# Tuning a minibinder against an Lrp/AsnC family regulator

The target, a *Saccharopolyspora* Lrp/AsnC family transcriptional regulator or one domain of it: MAAQVELDVVDMRLLRALQEDARMTNRELAARAGIATSTCSDRLARLRDAGVMCGSAVRIEPSAVGRPLEAMLAVRVHPHRRPLVDPFVQHVLAQPETRHLYHLTGPDDFLIHVTVVDAGDLQRLVLDELTARDEVVMVHTHLIFHQWRGGPLMPPGAEG

The starting minibinder, 69 residues long: SKLAELMKYQFNDPSVKPIAIFDFPFEQLEKFMQLAEELVERAKKDPKRKLAIYQTKDGNYRIKVFRVN

Structure prediction before any mutation:
């Protein structure tokens, strides 16, 4: 978790700009925030060291890499086998189809966002890699038709 | 029709719960049929696998997969 970090207006400008375009140079970020390049570098280092910025990565369109079918898998595991959660989590994260894995309250224990090649690949993943495991009671597959990305993550009241 | 043949799979035993459920919207019939055909072929090779393939009340398609002993 991030330490006690107060974000000022300069920090918020930097965080917004990077969430809109992570390829901005330090010079561009400094100009956007109205600060010197050295100050910008120091601020970014502090945000990273405090854990406010956790990293960056490109987003890939799944259909462009041969995985156009997306689904959310709702998984229920047997309560008596709860100590096996770490091996289950490790197994799921080892699958190349896995985009995100969530451990939840409610009737299902996990949600897994996956991208797969086609319907046959989907049933293979579900049956061979999930329901075949002793701890897995049931997998309910929901196709994802559309998804939308929200705007930048900002502190409350800083959206404007 | 091919869909009608797939929908003849109607395993019904209240004591057996499904191990997997696949839900497909009405608009994705072709993907549903591809999945159903593959699951039927898999079930033909494994006598402990049973299927229920049907259209839900809201017009979507569902397959339940069961393991019986």
């Amino acid at each position: 978790m991030a330490a006690q970090v107060e974000l000022d207006v300069v920090d918020m400008r930097l965080l917004r700009a990077l969430q809109e375009d992570a390829r901005m140079t330090n010079r561009e970020l400094a100009a956007r925030a109205g600060i010197a390049t050295s100050t910008c570098s120091d601020r970014l280092a502090r945000l990273r060291d405090a854990g406010v910025m956790c990293g960056s990565a490109v987003r890939i369109e799944p259909s462009a890499v041969g995985r156009p079918l997306e689904a959310m898998l709702a998984v229920r595991v047997h309560p008596h086998r709860r100590p096996l959660v770490d091996p289950f989590v490790q197994h799921v994260l080892a699958q190349p189809e896995t985009r995100h894995l969530y451990h939840l309250t409610g009737p299902d224990d996990f949600l897994i966002h996956v991208t797969v090649v086609d319907a046959g690949d989907l049933q293979r993943l579900v049956l061979d890699e999930l329901t075949a495991r002793d701890e897995v009671v049931m997998v309910h597959t929901h196709l994802i038709f559309h998804q939308w990305r929200g705007g930048p993550l900002m502190p409350p009241g800083a959206e404007g | 029709s091919k869909l009608a043949e797939l929908m003849k799979y109607q395993f019904n035993d209240p004591s057996v719960k499904p191990i997997a459920i696949f839900d497909f919207p009405f608009e994705q019939l072709e993907k549903f049929m591809q999945l159903a055909e593959e699951l039927v072929e898999r079930a033909k090779k494994d006598p402990k696998r049973k299927l229920a393939i049907y259209q839900t009340k809201d017009g979507n398609y569902r397959i339940k997969v069961f393991r019986v002993n």

The site includes a target strand from Val137 to Leu143, a helix bearing Ala119 through Thr131, the loop residue Phe145, and Leu69 on another strand. The binder pairs its first strand with the target's through backbone hydrogen bonds and lays its second helix against the target's helix. All structures and binding outcomes here are predicted by computer, not measured.

Each variant mutates the running best, which is initially the starting design.

## 1. p.Arg67Asp

Arg67, on the binder's third strand, hydrogen-bonds to the backbone of target Thr131. What happens when it becomes a short, negative aspartate?

Predicted binding is about the same, and the starting design remains the running best. Asp67 has no lasting contact with the target, which suggests that the arginine's hydrogen bond contributes little.

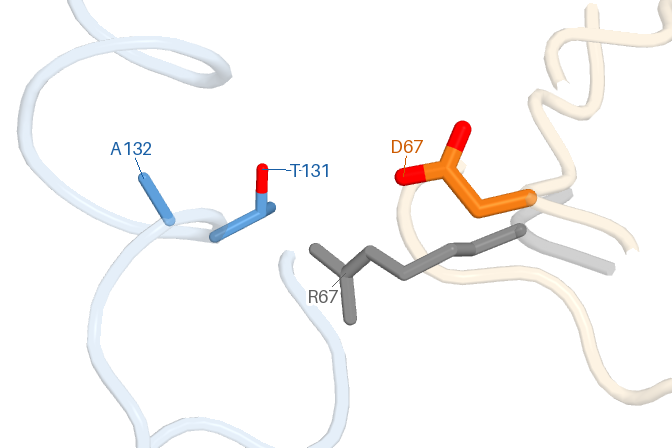
The p.Arg67Asp mutation near target Thr131 and Ala132, with the old side chain gray, the new one orange and target residues blue. Dashes in these pictures mark polar contacts in a single prediction; the text goes by what most predictions agree on, which may be fewer bonds.

## 2. p.Glu38Leu

On the binder's second helix, Glu38 only grazes target Gly120 and Gln123. How does leucine fare there?

Predicted binding is stronger, and this variant becomes the running best. Leu38 rests against target Ala119, while binder Leu39 loses touch with target Gln123. The small alanine and glycine probably leave a shallow patch that a nonpolar side chain covers more comfortably than a carboxylate, which prefers water.

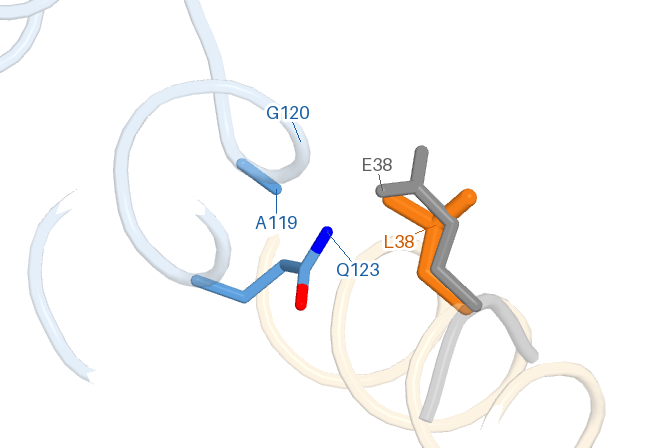
The p.Glu38Leu mutation beside target Ala119, Gly120 and Gln123.

## 3. p.Lys31Thr

Earlier in the same binder helix, Lys31 leans on target Leu69. What does a compact, uncharged threonine change?

It strengthens predicted binding and is carried forward with Leu38. Thr31 still meets Leu69. Elsewhere, binder Phe22 reaches target Leu122 and binder Asp23 gains a backbone hydrogen bond with target Leu143, though binder Leu35 leaves target Ala119. Removing a long, charged side chain from beside a leucine may let the paired strands settle closer together.

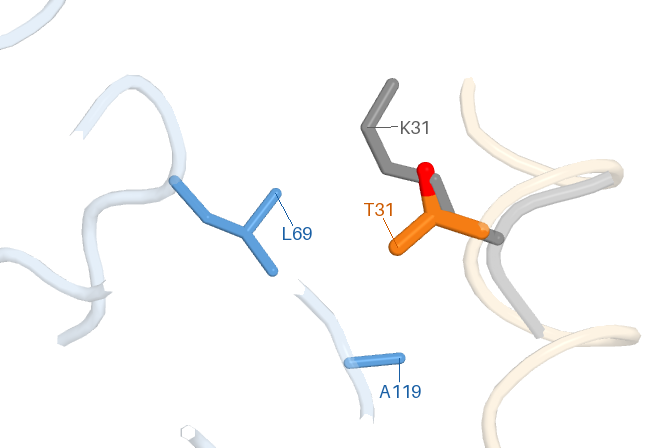
The p.Lys31Thr mutation with target Leu69 and Ala119.

## 4. p.Phe24Tyr

Phe24, on the binder's first strand, lies against target Leu143. Does adding a hydroxyl to its ring matter?

Predicted binding is far weaker, so phenylalanine stays. Tyr24 still touches Leu143, but the surrounding interface shifts. The binder loses Phe22's contact with target Leu122, Asp23's backbone bond to Leu143 and Arg42's hydrogen bond to Gln123. Binder Gln28, Leu35 and Leu39 gain contacts with target Phe145, Ala119 and Gln123, respectively. A likely explanation is that the polar hydroxyl fits poorly in a snug, nonpolar space and displaces its neighbors.

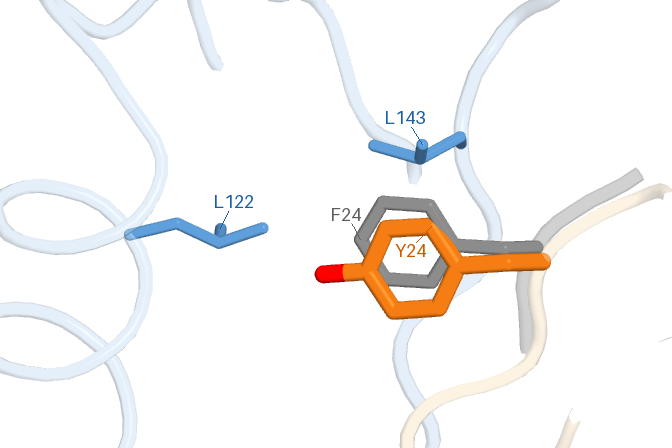
The p.Phe24Tyr mutation beside target Leu122 and Leu143.

## 5. p.Ala20Leu

Ala20, also on the binder's first strand, lightly brushes target Val126, Leu127, Thr131, Met138 and Val139. What follows if it grows into leucine?

The result is much weaker predicted binding, and alanine is retained. The variant cannot be placed reliably on the target, so there are no new contacts to interpret. Alanine sits where the target's helix and strand meet, and a larger side chain plausibly wedges the partners apart.

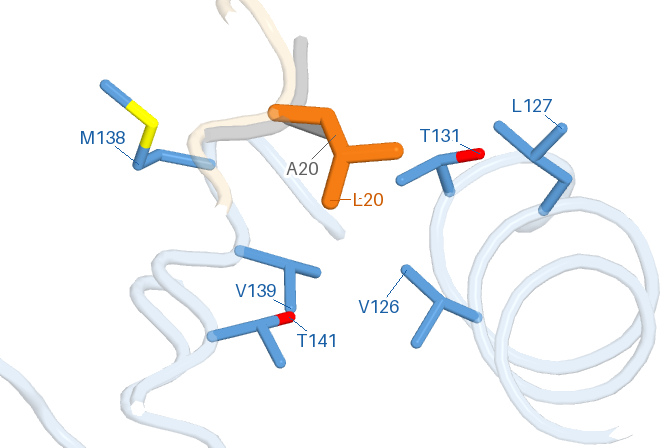
The p.Ala20Leu mutation among target Val126, Leu127, Thr131, Met138, Val139 and Thr141.

## 6. p.Thr31Ile

Binder Thr31 touches target Leu69. How does isoleucine, similarly branched but wholly nonpolar, compare?

Predicted binding hardly changes, and the running best keeps threonine. Ile31 maintains the Leu69 contact, while binder Phe22 loses target Leu122. Threonine's hydroxyl thus appears dispensable, and its advantage over lysine may come from being shorter, branched or uncharged.

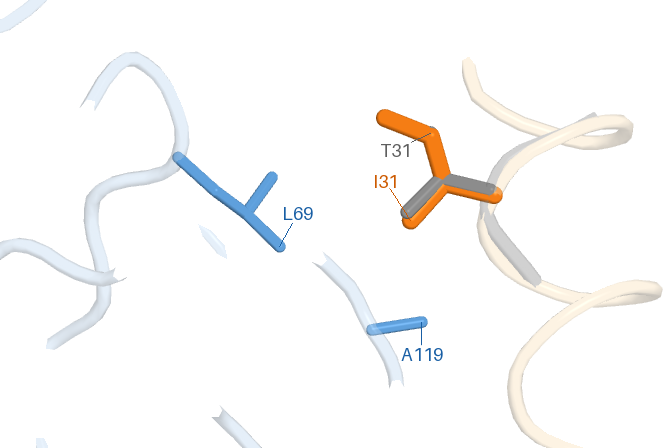
The p.Thr31Ile mutation with target Leu69 and Ala119.

## 7. p.Arg67Glu

Binder Arg67 still donates a hydrogen bond to the backbone of target Thr131. What comes of reversing its charge with glutamate, which reaches farther than aspartate?

There is no appreciable change in predicted binding, and arginine stays. Like aspartate, Glu67 makes no persistent target contact. Together, the acidic variants suggest that this position is peripheral to the interface.

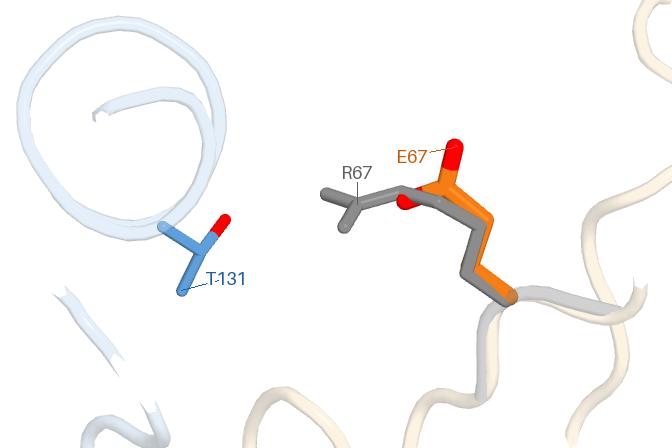
The p.Arg67Glu mutation near target Thr131.

## 8. p.Ala20Phe

Binder Ala20 skims Val126, Leu127 and Thr131 on the target's helix and Met138 and Val139 on its strand. How does a flat aromatic ring do in this spot?

Predicted binding weakens sharply, leaving the running best unchanged. As with leucine, no trustworthy arrangement of the complex emerges. Both replacements are nonpolar but differ in shape, so bulk is the likely problem. Light contact does not necessarily mean spare room.

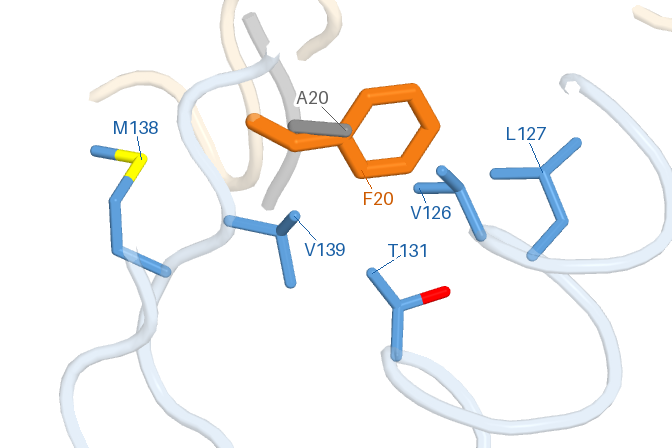
The p.Ala20Phe mutation among target Val126, Leu127, Thr131, Met138 and Val139.

## 9. p.Ile21Lys

Binder Ile21 lies across target Met138 and His140, and its backbone hydrogen-bonds with target Val139 and Thr141. What is the effect of lysine here?

This variant has weaker predicted binding and is set aside. Lys21 preserves all those contacts, and binder Leu35 even regains target Ala119, so contacts alone do not explain the result. Isoleucine's branching favors a strand conformation, and its nonpolar surface may suit the methionine better than a flexible, charged chain does.

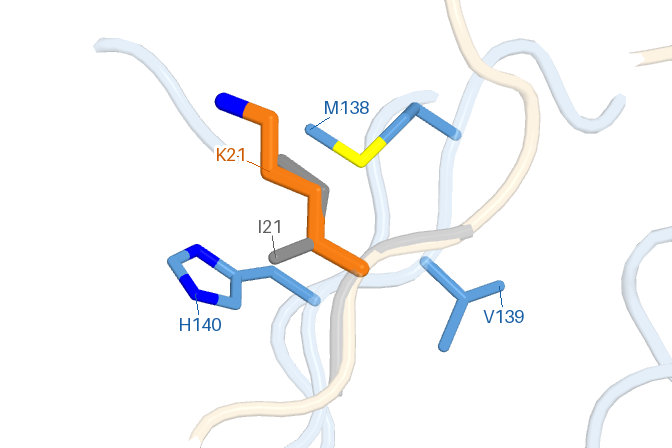
The p.Ile21Lys mutation opposite target Met138, Val139 and His140.

## 10. p.Ile19Ser

Ile19, on the binder's first strand, engages target Val139 through a backbone hydrogen bond. Does exchanging its side chain for a small, polar one make a difference?

Predicted binding is weaker with serine, so isoleucine remains. Ser19 keeps the backbone bond, and binder Leu39 picks up target Gln123. With no lost contact to account for the decline, one possibility is that serine supports the strand less well or leaves its hydrogen bonds more exposed to water.

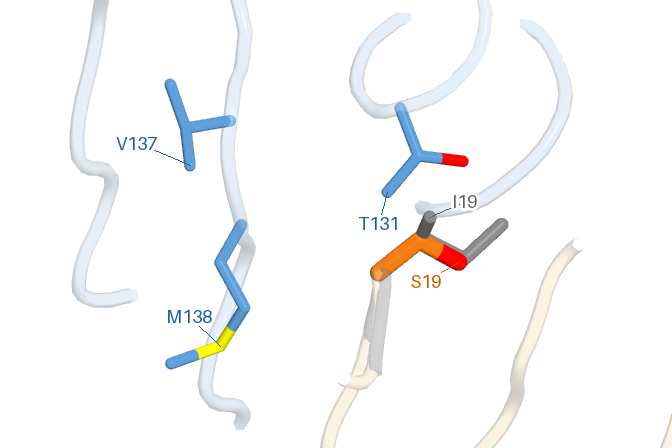
The p.Ile19Ser mutation near target Thr131, Val137 and Met138.

## 11. p.Arg42Ile

From the binder's second helix, Arg42 hydrogen-bonds to target Gln123, lies along Leu127 and forms a salt bridge with Asp128. How does isoleucine perform in its place?

It weakens predicted binding, and the running best keeps arginine. Ile42 touches Gln123 but gives up the hydrogen bond, the salt bridge and the Leu127 contact. It cannot make polar bonds with its side chain and is probably too short to span this part of the target's helix.

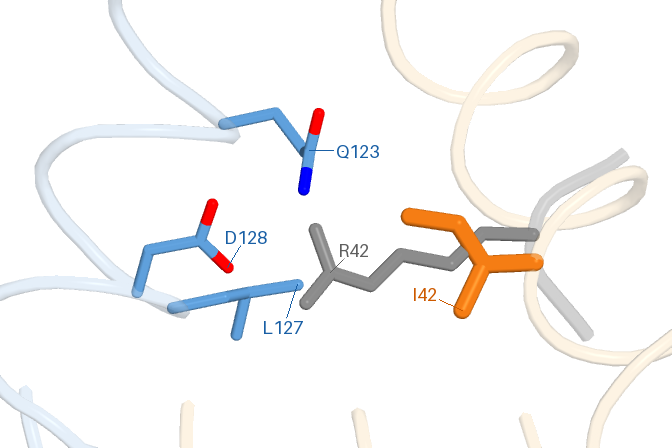
The p.Arg42Ile mutation facing target Gln123, Leu127 and Asp128.

## 12. p.Pro25Phe

Pro25, in the loop after the binder's first strand, contacts target Leu143 and Phe145. What happens when phenylalanine replaces it?

Predicted binding comes out stronger, and Phe25 joins Thr31 and Leu38 in the running best. The new ring meets Phe145, though not Leu143. Binder Glu27 and Gln28 also close in on Phe145, and binder Leu35 returns to target Ala119. Contact between the aromatic rings may help, as may freeing the loop from proline's constrained backbone.

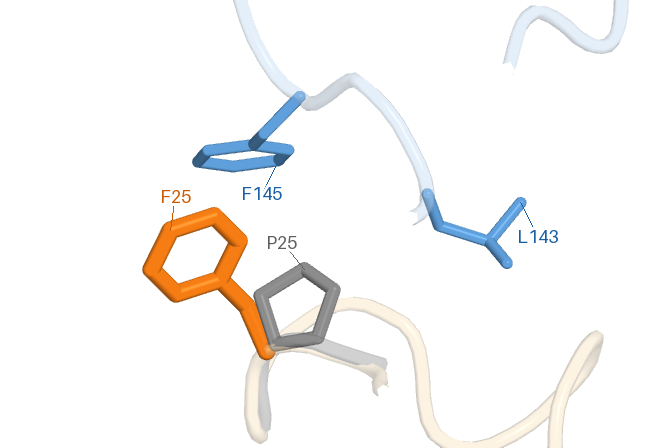
The p.Pro25Phe mutation beside target Leu143 and Phe145.

## 13. p.Ile19Phe

Binder Ile19 has its backbone bonded to target Val139. What does a larger, aromatic side chain do here?

Predicted binding stays level, and the mutation is not carried forward. Phe19 retains the backbone bond and reaches target Thr131. At target Gln123, binder Leu39 gains a contact while binder Arg42 loses its hydrogen bond. Taken with the serine result, this suggests that nonpolar bulk matters more at position 19 than exact shape.

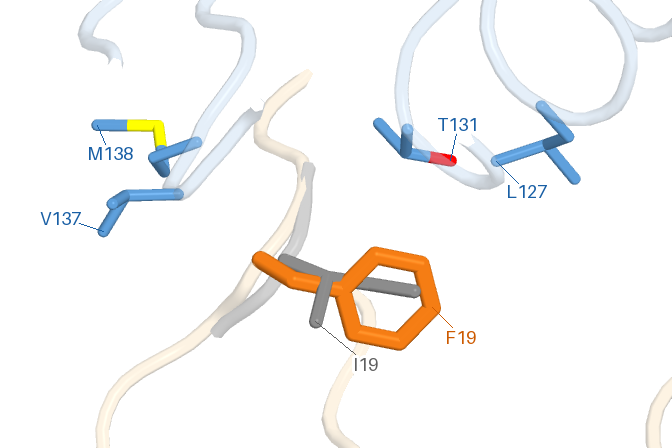
The p.Ile19Phe mutation near target Leu127, Thr131, Val137 and Met138.

## 14. p.Arg42Tyr

Binder Arg42 spans target Gln123, Leu127 and Asp128 with both polar and nonpolar contacts. How does tyrosine compare?

The two are about equal in predicted binding, so arginine is kept. Tyr42 lacks the hydrogen bond and salt bridge but still covers Leu127, and binder Leu39 now meets Gln123. The salt bridge therefore seems replaceable. Reaching Leu127 may be what separates arginine and tyrosine from isoleucine, although isoleucine's result comes from an earlier running best.

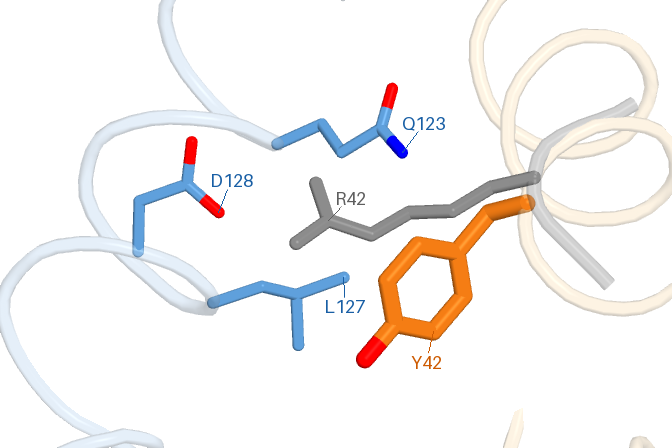
The p.Arg42Tyr mutation facing target Gln123, Leu127 and Asp128.

## 15. p.Leu38Phe

Binder Leu38 sits against target Ala119. What changes with the broader surface of phenylalanine?

Predicted binding is essentially unchanged, and leucine stays. Phe38 extends over Ala119, Gly120 and Gln123, while binder Phe22 slips away from target Leu122. The gains and the loss may offset each other, or leucine may already capture most of what this shallow patch offers.

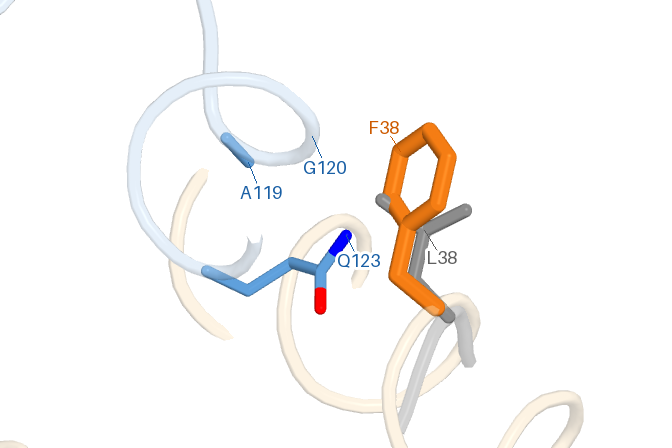
The p.Leu38Phe mutation beside target Ala119, Gly120 and Gln123.

## 16. p.Asp23Thr

On the binder's first strand, Asp23 nestles against target His140 and hydrogen-bonds to it, while its backbone pairs with target Thr141 and Leu143. How does threonine, a common strand residue, fare?

Weaker predicted binding follows, so aspartate remains. Thr23 keeps the backbone pairing and a hydrogen bond to His140 but no longer fits closely against that residue. Aspartate's carboxylate may be the better partner for histidine, especially if the ring carries some positive charge.

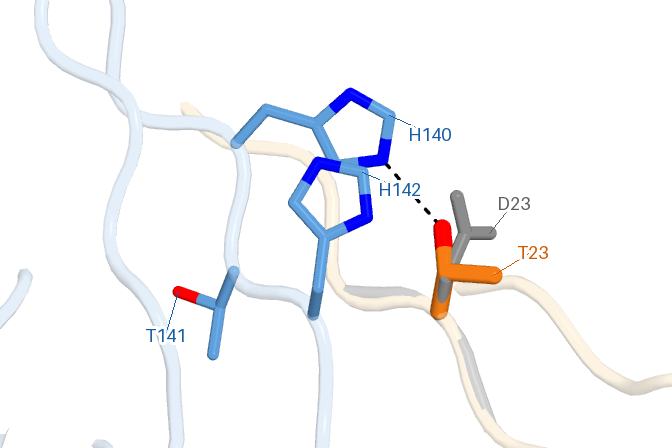
The p.Asp23Thr mutation opposite target His140, Thr141 and His142.

## 17. p.Glu27Tyr

Glu27, in the binder's loop, touches target Phe145. What results from putting an aromatic tyrosine there?

Predicted binding is weaker, and the running best retains glutamate. Tyr27 contacts Phe145, but binder Gln28 no longer does. With binder Phe25 already alongside the target's ring, another bulky side chain may crowd the loop.

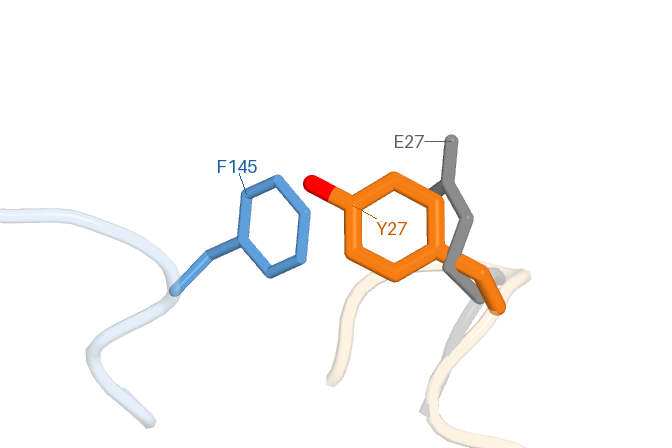
The p.Glu27Tyr mutation next to target Phe145.

## 18. p.Phe22Gln

Phe22 projects from the binder's first strand to touch target Leu122, Val126 and Thr141. What happens when it becomes a polar glutamine?

Predicted binding is far weaker, and phenylalanine stays. The variant's position on the target is too uncertain to assign contacts. The ring probably acts as a nonpolar anchor between the target's helix and strand, where an amide would fill less space and be costly to shield from water.

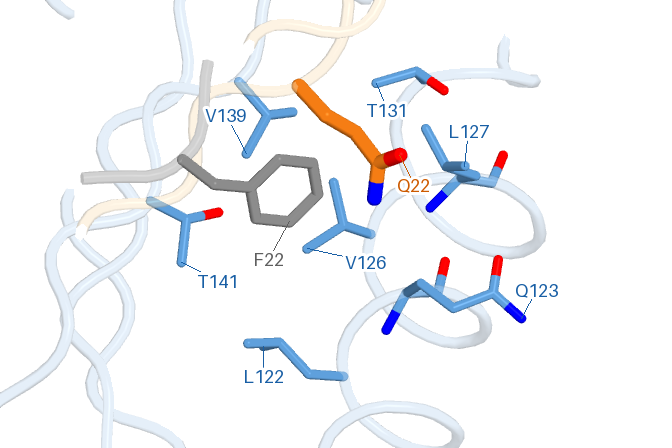
The p.Phe22Gln variant laid onto the earlier design's pose, with target Leu122, Gln123, Val126, Leu127, Thr131, Val139 and Thr141.

## What this target wants from a binder

The overall best is variant 12, which carries p.Pro25Phe/p.Lys31Thr/p.Glu38Leu. Its predicted binding is far stronger than the starting design's, and its interface is modelled with confidence.

Its sequence: SKLAELMKYQFNDPSVKPIAIFDFFFEQLETFMQLAELLVERAKKDPKRKLAIYQTKDGNYRIKVFRVN

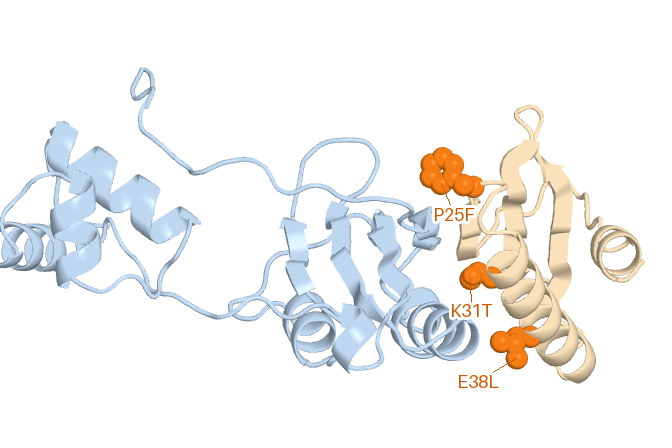
The whole final complex, with the target pale blue, the binder pale orange and the side chains that differ from the start as orange spheres.

The predictions favor a binder strand paired with target Val139, Thr141 and Leu143, with particular side chains along it. Binder position 19 suits a sizable nonpolar residue, position 20 a small alanine, and position 21 isoleucine over lysine. Binder Phe22 and Phe24 supply nonpolar rings, while Asp23 partners target His140.

Around that strand, the predictions favor phenylalanine at binder position 25 beside target Phe145, threonine or isoleucine at 31 against target Leu69, and leucine or phenylalanine at 38 over target Ala119. Binder position 42 does best with a side chain that reaches target Leu127, such as arginine or tyrosine, whereas position 67 tolerates charge reversal.

The largest predicted losses come from bulk at binder position 20, glutamine at 22 and tyrosine at 24. Serine at 19, lysine at 21, threonine at 23, tyrosine at 27 and isoleucine at 42 are also best avoided. In this series, the predicted gains come from preserving the central strand and offering uncharged side chains to the nonpolar target patches around it.